# Reading an antibody interface on ribosomal protein uL29

The target is bacterial large ribosomal subunit protein uL29: MSKIADFKELTIKELEARKSELRHEAFNLRIQQQGGQLEKPHLLRSIRRDAARIETVLAEKRNAAKSAK

The starting binder is an antibody Fv: VH: EVKLVESGGGLVKPGGSLKLSCAASGFNFSYYKMSWVRQTADKRLEWVASILFSEYTYYSGSVKGRFTISRDIARNILYLQMSSLRSEDTAMYYCARTGLITFGTDYWGQGTLVTVSA VL: DVVVTQTPLSLPVSLGDQASISCRSSQSLVDPEGNSRLEWYLQKPGQSPKLLIYKASNRYSGVPDRFSGSGSGTDFTLKISRVEAEDLGVYYCFQGTFYPYTFGGGTKLEIK

The site is mostly helical. The antibody's loops line the target's long helix from K13 to Q32, while the heavy chain also reaches F7 and L10 before it and a second helical patch from L43 to D50. The surface mixes charged residues, such as E21, R23 and E25, with nonpolar ones, such as F27, L29 and I31.

All structures here are models, and the binding effects estimated from them have not been tested in the lab. Each round makes a change to the template, meaning the best design so far. Residues are numbered sequentially along each chain, without an antibody numbering scheme.

## The loops along the long helix

Q: What does light-chain Y99F do in CDR-L3?

A: Predicted binding is about the same. Removing the hydroxyl costs the hydrogen bond and packing with target E25, but phenylalanine keeps both the side-chain contact and the backbone hydrogen bond with N28. The hydroxyl appears dispensable, perhaps because E25 has other partners. The template keeps tyrosine.

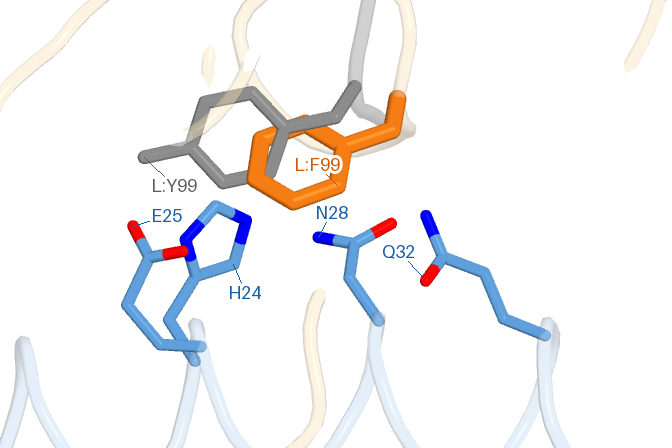
Light-chain Y99F near target H24, E25 and N28, with the old side chain gray, the new one orange and target residues blue. These views use one predicted model apiece and draw its polar contacts as dashes; some don't hold up in repeat predictions, and the text doesn't count them.

Q: How does heavy-chain I101V fare in CDR-H3?

A: It is level with the template by the score. Valine is a carbon shorter but still rests against target K13, so either branched side chain seems to serve. Isoleucine stays.

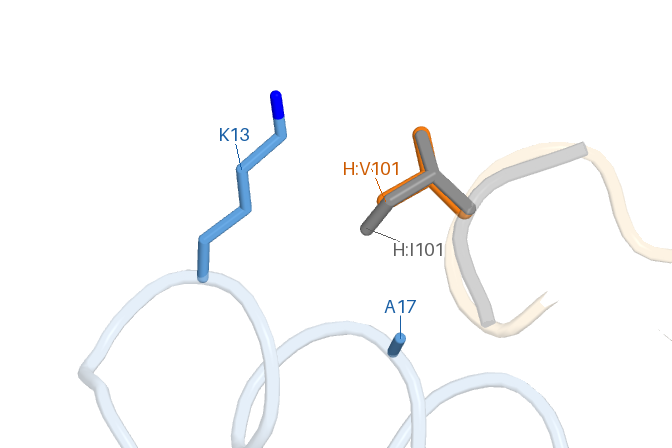
Heavy-chain I101V beside target K13 and A17.

Q: What happens with light-chain E33Q in CDR-L1?

A: There is no clear predicted effect, and the template stands. Glutamine gives up the salt bridge to target R23 while keeping the hydrogen bond to S20 and the packing against both. Shape and hydrogen bonding may matter more here than charge.

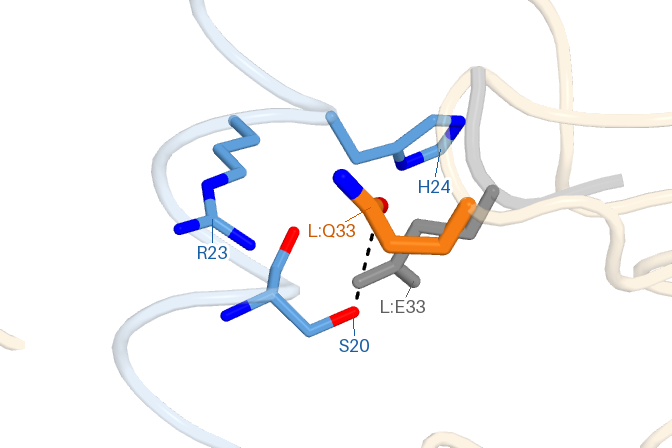
Light-chain E33Q with target S20, R23 and H24.

Q: What about light-chain P32Y, next door?

A: It is predicted to weaken binding and is dropped. Proline lies against the ring of target F27, whereas tyrosine leaves F27 and meets R23 instead. That looks like a poor trade for a compact nonpolar contact.

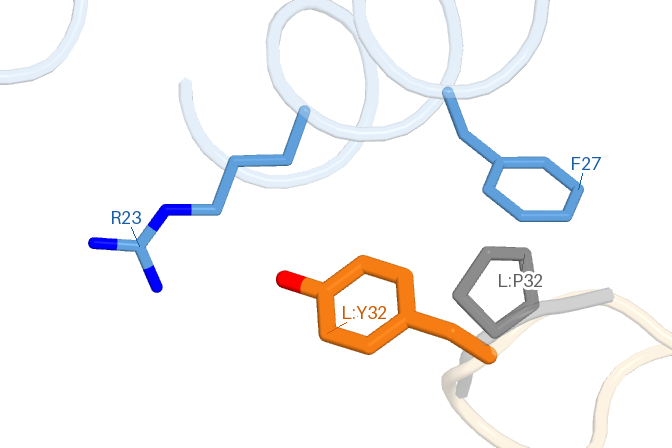
Light-chain P32Y with target R23 and F27.

## CDR-H1 and the third loops of both chains

Q: What follows from heavy-chain S30W in CDR-H1?

A: A predicted gain, making this the new template. Serine has no lasting contact with the target, but tryptophan reaches K3 and D6 near its N-terminus. Neighboring heavy-chain Y31 also settles against D6 and hydrogen-bonds to its backbone. Heavy-chain E55 picks up target L43, while heavy-chain F53 loses L22. The extra surface covered at this edge may account for the gain.

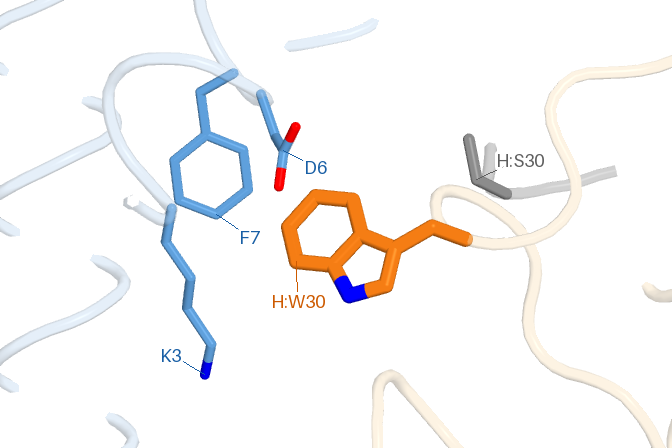
Heavy-chain S30W near target K3, D6 and F7.

Q: How does heavy-chain T98K compare in CDR-H3?

A: Predicted binding hardly moves, so threonine remains. Neither side chain engages the target consistently. Although target E21 is nearby, the added positive charge forms no salt bridge with it.

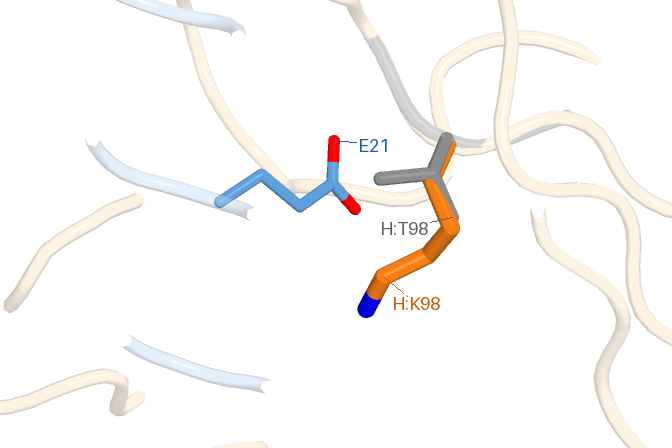
Heavy-chain T98K near target E21.

Q: What is the effect of light-chain F98W in CDR-L3?

A: It is inferior by the score and is set aside. Both rings touch target F27 and I31, but with tryptophan, light-chain Y101 loses its hydrogen bond to H24 and heavy-chain L52 loses contact with E25. The larger ring may unsettle the surrounding fit without finding new partners.

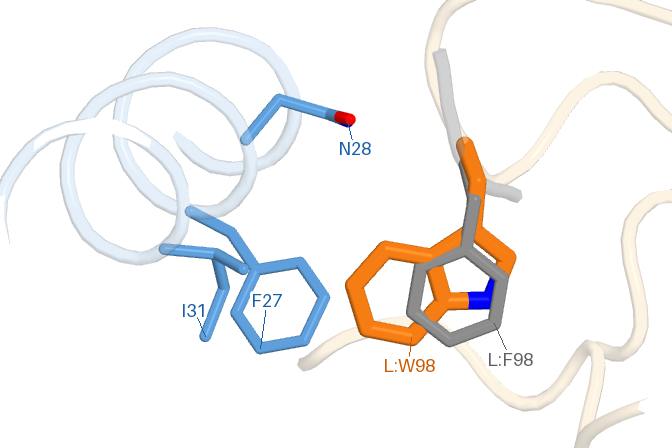
Light-chain F98W with target F27, N28 and I31.

Q: How does light-chain T97D do in the same loop?

A: It is predicted to impair binding, and threonine stays. The backbone hydrogen bond to target N28 survives, so the contacts do not explain the loss. A charged side chain may suit this part of the loop poorly.

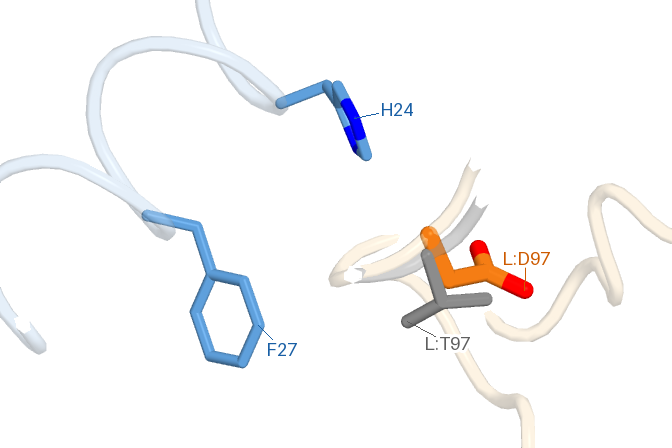
Light-chain T97D near target H24 and F27.

Q: What happens when heavy-chain W30N replaces the tryptophan?

A: The two are comparable by the score. Asparagine swaps packing against target K3 and D6 for a hydrogen bond to D6, while heavy-chain Y31 loses its bond to the D6 backbone. A small polar contact apparently serves as well as a large ring here. The template retains tryptophan.

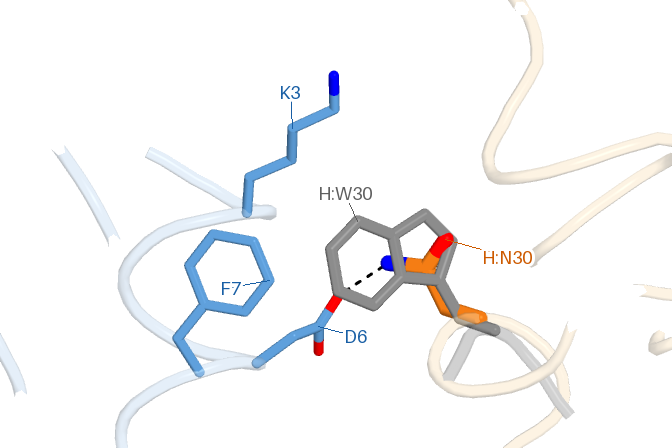
Heavy-chain W30N near target K3, D6 and F7.

Q: And light-chain T97R?

A: This is a large predicted loss, and it is discarded. The new residue keeps the backbone bond to target N28, adds one to H24, and leans on H24 and F27. Elsewhere, heavy-chain L52 loses E25, heavy-chain F103 loses S20, and light-chain E33 no longer nestles against R23. Since aspartate also fares poorly, this loop may need a small, uncharged residue here to sit well on the helix.

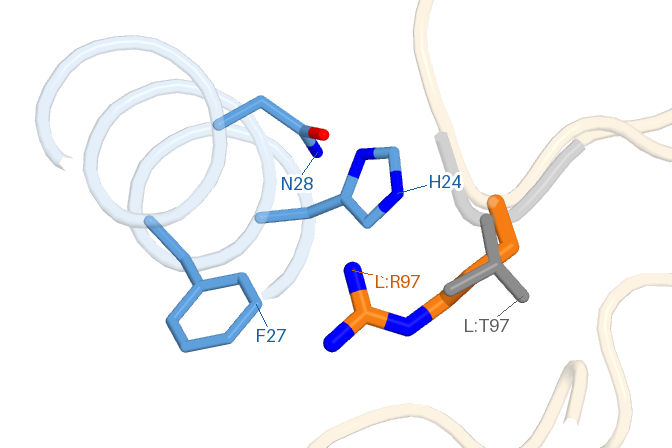
Light-chain T97R with target H24, F27 and N28.

## CDR-H2 and its heavy-chain neighbors

Q: What does heavy-chain Y56H do in CDR-H2?

A: It is predicted to strengthen binding and becomes the template. Tyrosine lies across target L43, S46 and I47, hydrogen-bonding to D50 and to the S46 and I47 backbone. Histidine keeps L43 but otherwise turns to E25, touching it and forming a hydrogen bond.

Around it, heavy-chain F53 regains target L22 and heavy-chain Y58 meets L29, though heavy-chain K33 loses its salt bridge to E25 and heavy-chain Y31 lets go of D6. A smaller ring that can donate a hydrogen bond to a carboxylate may let this loop fit more snugly between the helices.

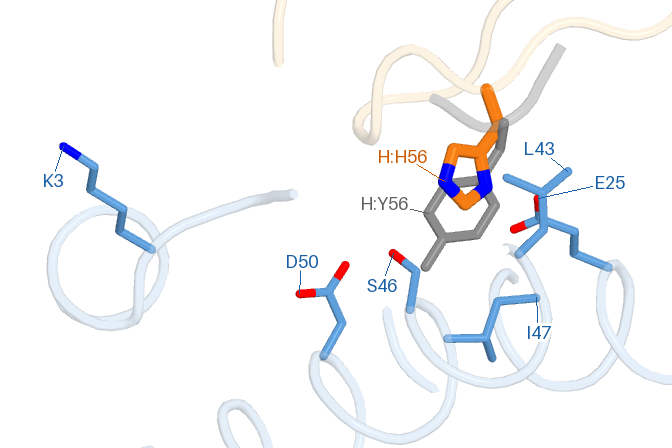
Heavy-chain Y56H among target E25, L43, S46, I47 and D50.

Q: What comes of heavy-chain F103A in CDR-H3?

A: Predicted binding is essentially unchanged. In this template the ring rests on target S20, while alanine only grazes E21. Light-chain R37 gains a hydrogen bond to S20, which may compensate. Phenylalanine is retained, though it seems optional.

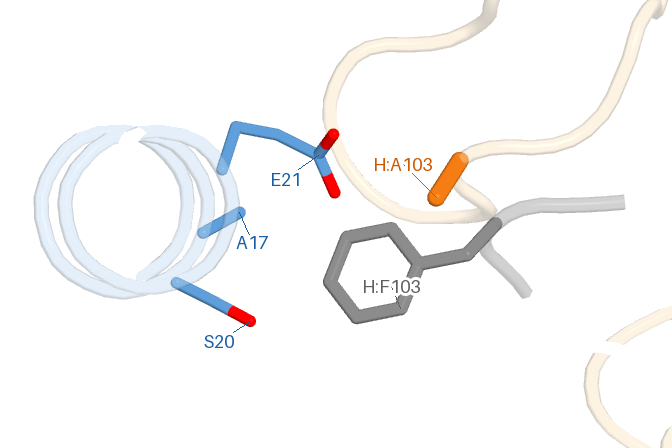
Heavy-chain F103A beside target A17, S20 and E21.

Q: How does heavy-chain Y31L fare in CDR-H1?

A: It ties by the score, leaving tyrosine in place. Leucine preserves the contact with target L10 and the backbone hydrogen bond to R18, and also touches R18 directly. Nonpolar bulk seems sufficient without an aromatic ring.

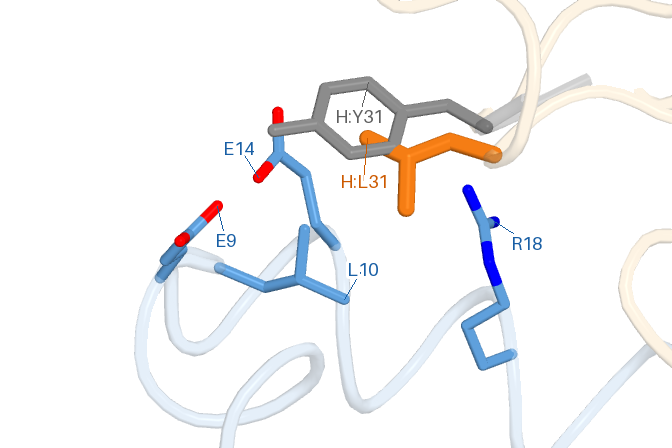
Heavy-chain Y31L near target E9, L10, E14 and R18.

Q: What about heavy-chain Y58N in CDR-H2?

A: This design is predicted to bind worse and is not kept. Asparagine still hydrogen-bonds to target E25 but loses tyrosine's packing against E25 and L29. Heavy-chain H56 shifts its packing from E25 to L29, and heavy-chain K33 and light-chain Y99 pick up polar bonds to E25. These do not make up the difference, suggesting that the ring's surface matters.

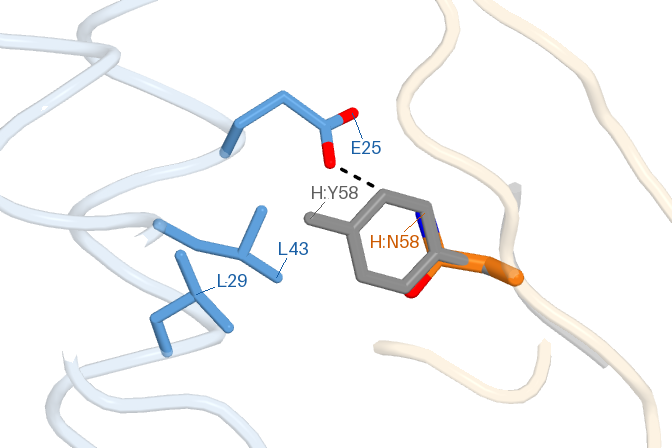
Heavy-chain Y58N with target E25, L29 and L43.

Q: What is the effect of heavy-chain T102D in CDR-H3?

A: The change is neutral by the score and is not adopted. Neither residue holds a contact with the target, so the new charge has no partner across the interface.

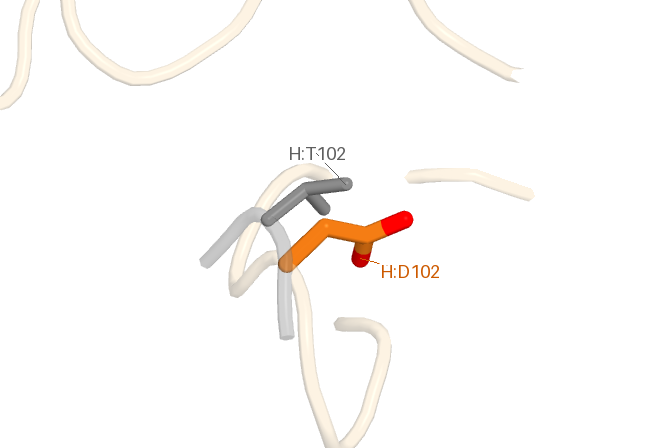
Heavy-chain T102D, with no target residue close enough to draw.

## The first loops of both chains

Q: How does light-chain V30L compare in CDR-L1?

A: Predicted binding stays about level. Valine sits away from the target, and the longer leucine does not reach it either. The template keeps valine.

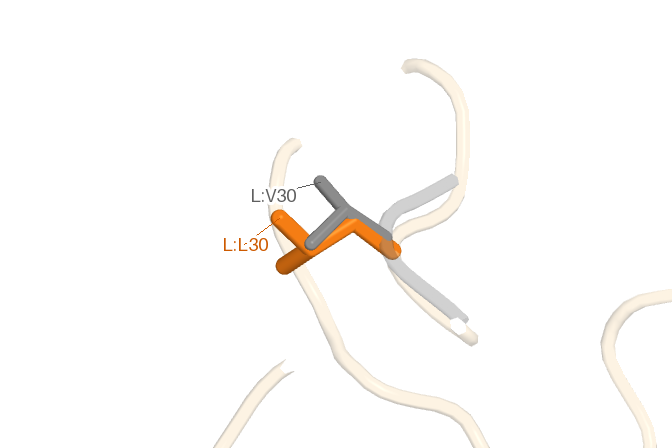
Light-chain V30L, with no target residue within drawing range.

Q: What happens with heavy-chain W30S, which restores the starting residue?

A: It is superior by the score and becomes the template. By now tryptophan touches only target D6. Serine makes no lasting contact, but heavy-chain Y31 moves back against D6. The contacts do not fully explain the reversal. Tryptophan is favored over serine alongside heavy-chain Y56 and disfavored alongside H56, so its value may depend on how the neighboring loop sits.

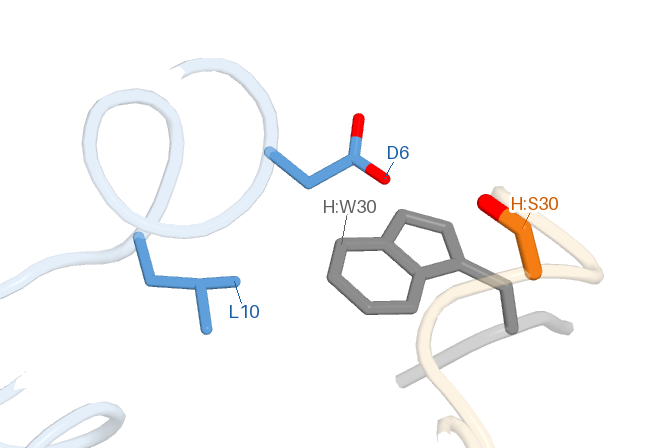
Heavy-chain W30S near target D6 and L10.

Q: What does light-chain P32L do in CDR-L1?

A: It makes no clear difference to predicted binding, and proline stays. Leucine keeps the contact with target F27, although light-chain E33 loses its packing against R23. Set beside the tyrosine result, this suggests that staying on F27 matters more than proline's rigidity.

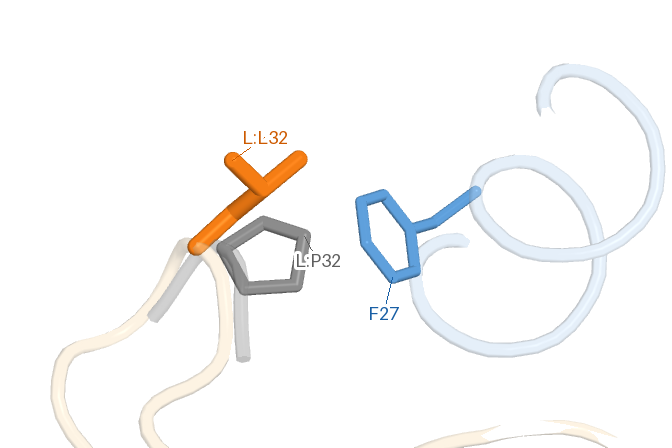
Light-chain P32L beside target F27.

## The whole interface

The best design overall is this Fv: VH: EVKLVESGGGLVKPGGSLKLSCAASGFNFSYYKMSWVRQTADKRLEWVASILFSEHTYYSGSVKGRFTISRDIARNILYLQMSSLRSEDTAMYYCARTGLITFGTDYWGQGTLVTVSA VL: DVVVTQTPLSLPVSLGDQASISCRSSQSLVDPEGNSRLEWYLQKPGQSPKLLIYKASNRYSGVPDRFSGSGSGTDFTLKISRVEAEDLGVYYCFQGTFYPYTFGGGTKLEIK

It differs from the start only by heavy-chain Y56H, yet is predicted to bind far better, with a confidently modeled interface. In this model, heavy-chain H56 hydrogen-bonds to both target E25 and S46 and rests against E25 and L43.

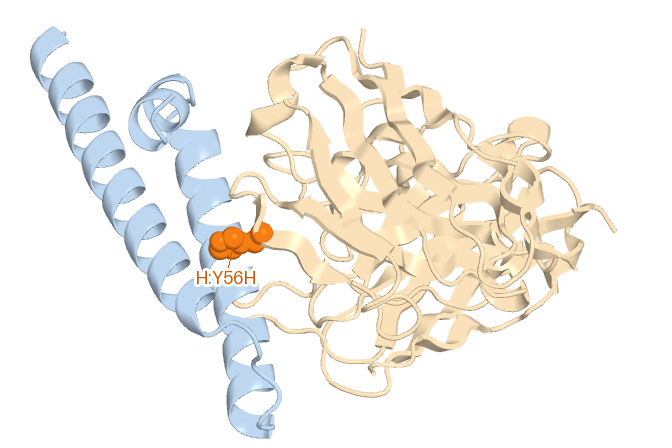
The final complex, with the target pale blue, the binder pale orange and the side chain that differs from the start shown as orange spheres.

## What this target wants

The predictions favor a close fit around target E25, L29 and L43. At heavy-chain 56, that means histidine, a compact ring able to hydrogen-bond. At heavy-chain 58, it means tyrosine, which supplies packing as well as a hydrogen bond.

Around target F27, N28 and I31, they favor moderate size: proline or leucine at light-chain 32, threonine at light-chain 97 and phenylalanine at light-chain 98. Light-chain 99 accepts either tyrosine or phenylalanine. The model also relies on heavy-chain F53 against target F7, R18 and L22, and on salt bridges from light-chain R37 to E21 and heavy-chain K64 to E39, though no round changes those residues.

Other positions are more forgiving. Heavy-chain 31 takes tyrosine or leucine, 101 takes isoleucine or valine, and 103 tolerates alanine, while light-chain 33 can lose its charge. Charges added at heavy-chain 98 or 102 bring no predicted benefit.

The predictions argue against aspartate and especially arginine at light-chain 97, larger rings at light-chain 32 and 98, and shrinking heavy-chain 58 to asparagine. Once histidine occupies heavy-chain 56, they also favor a small serine over tryptophan at heavy-chain 30.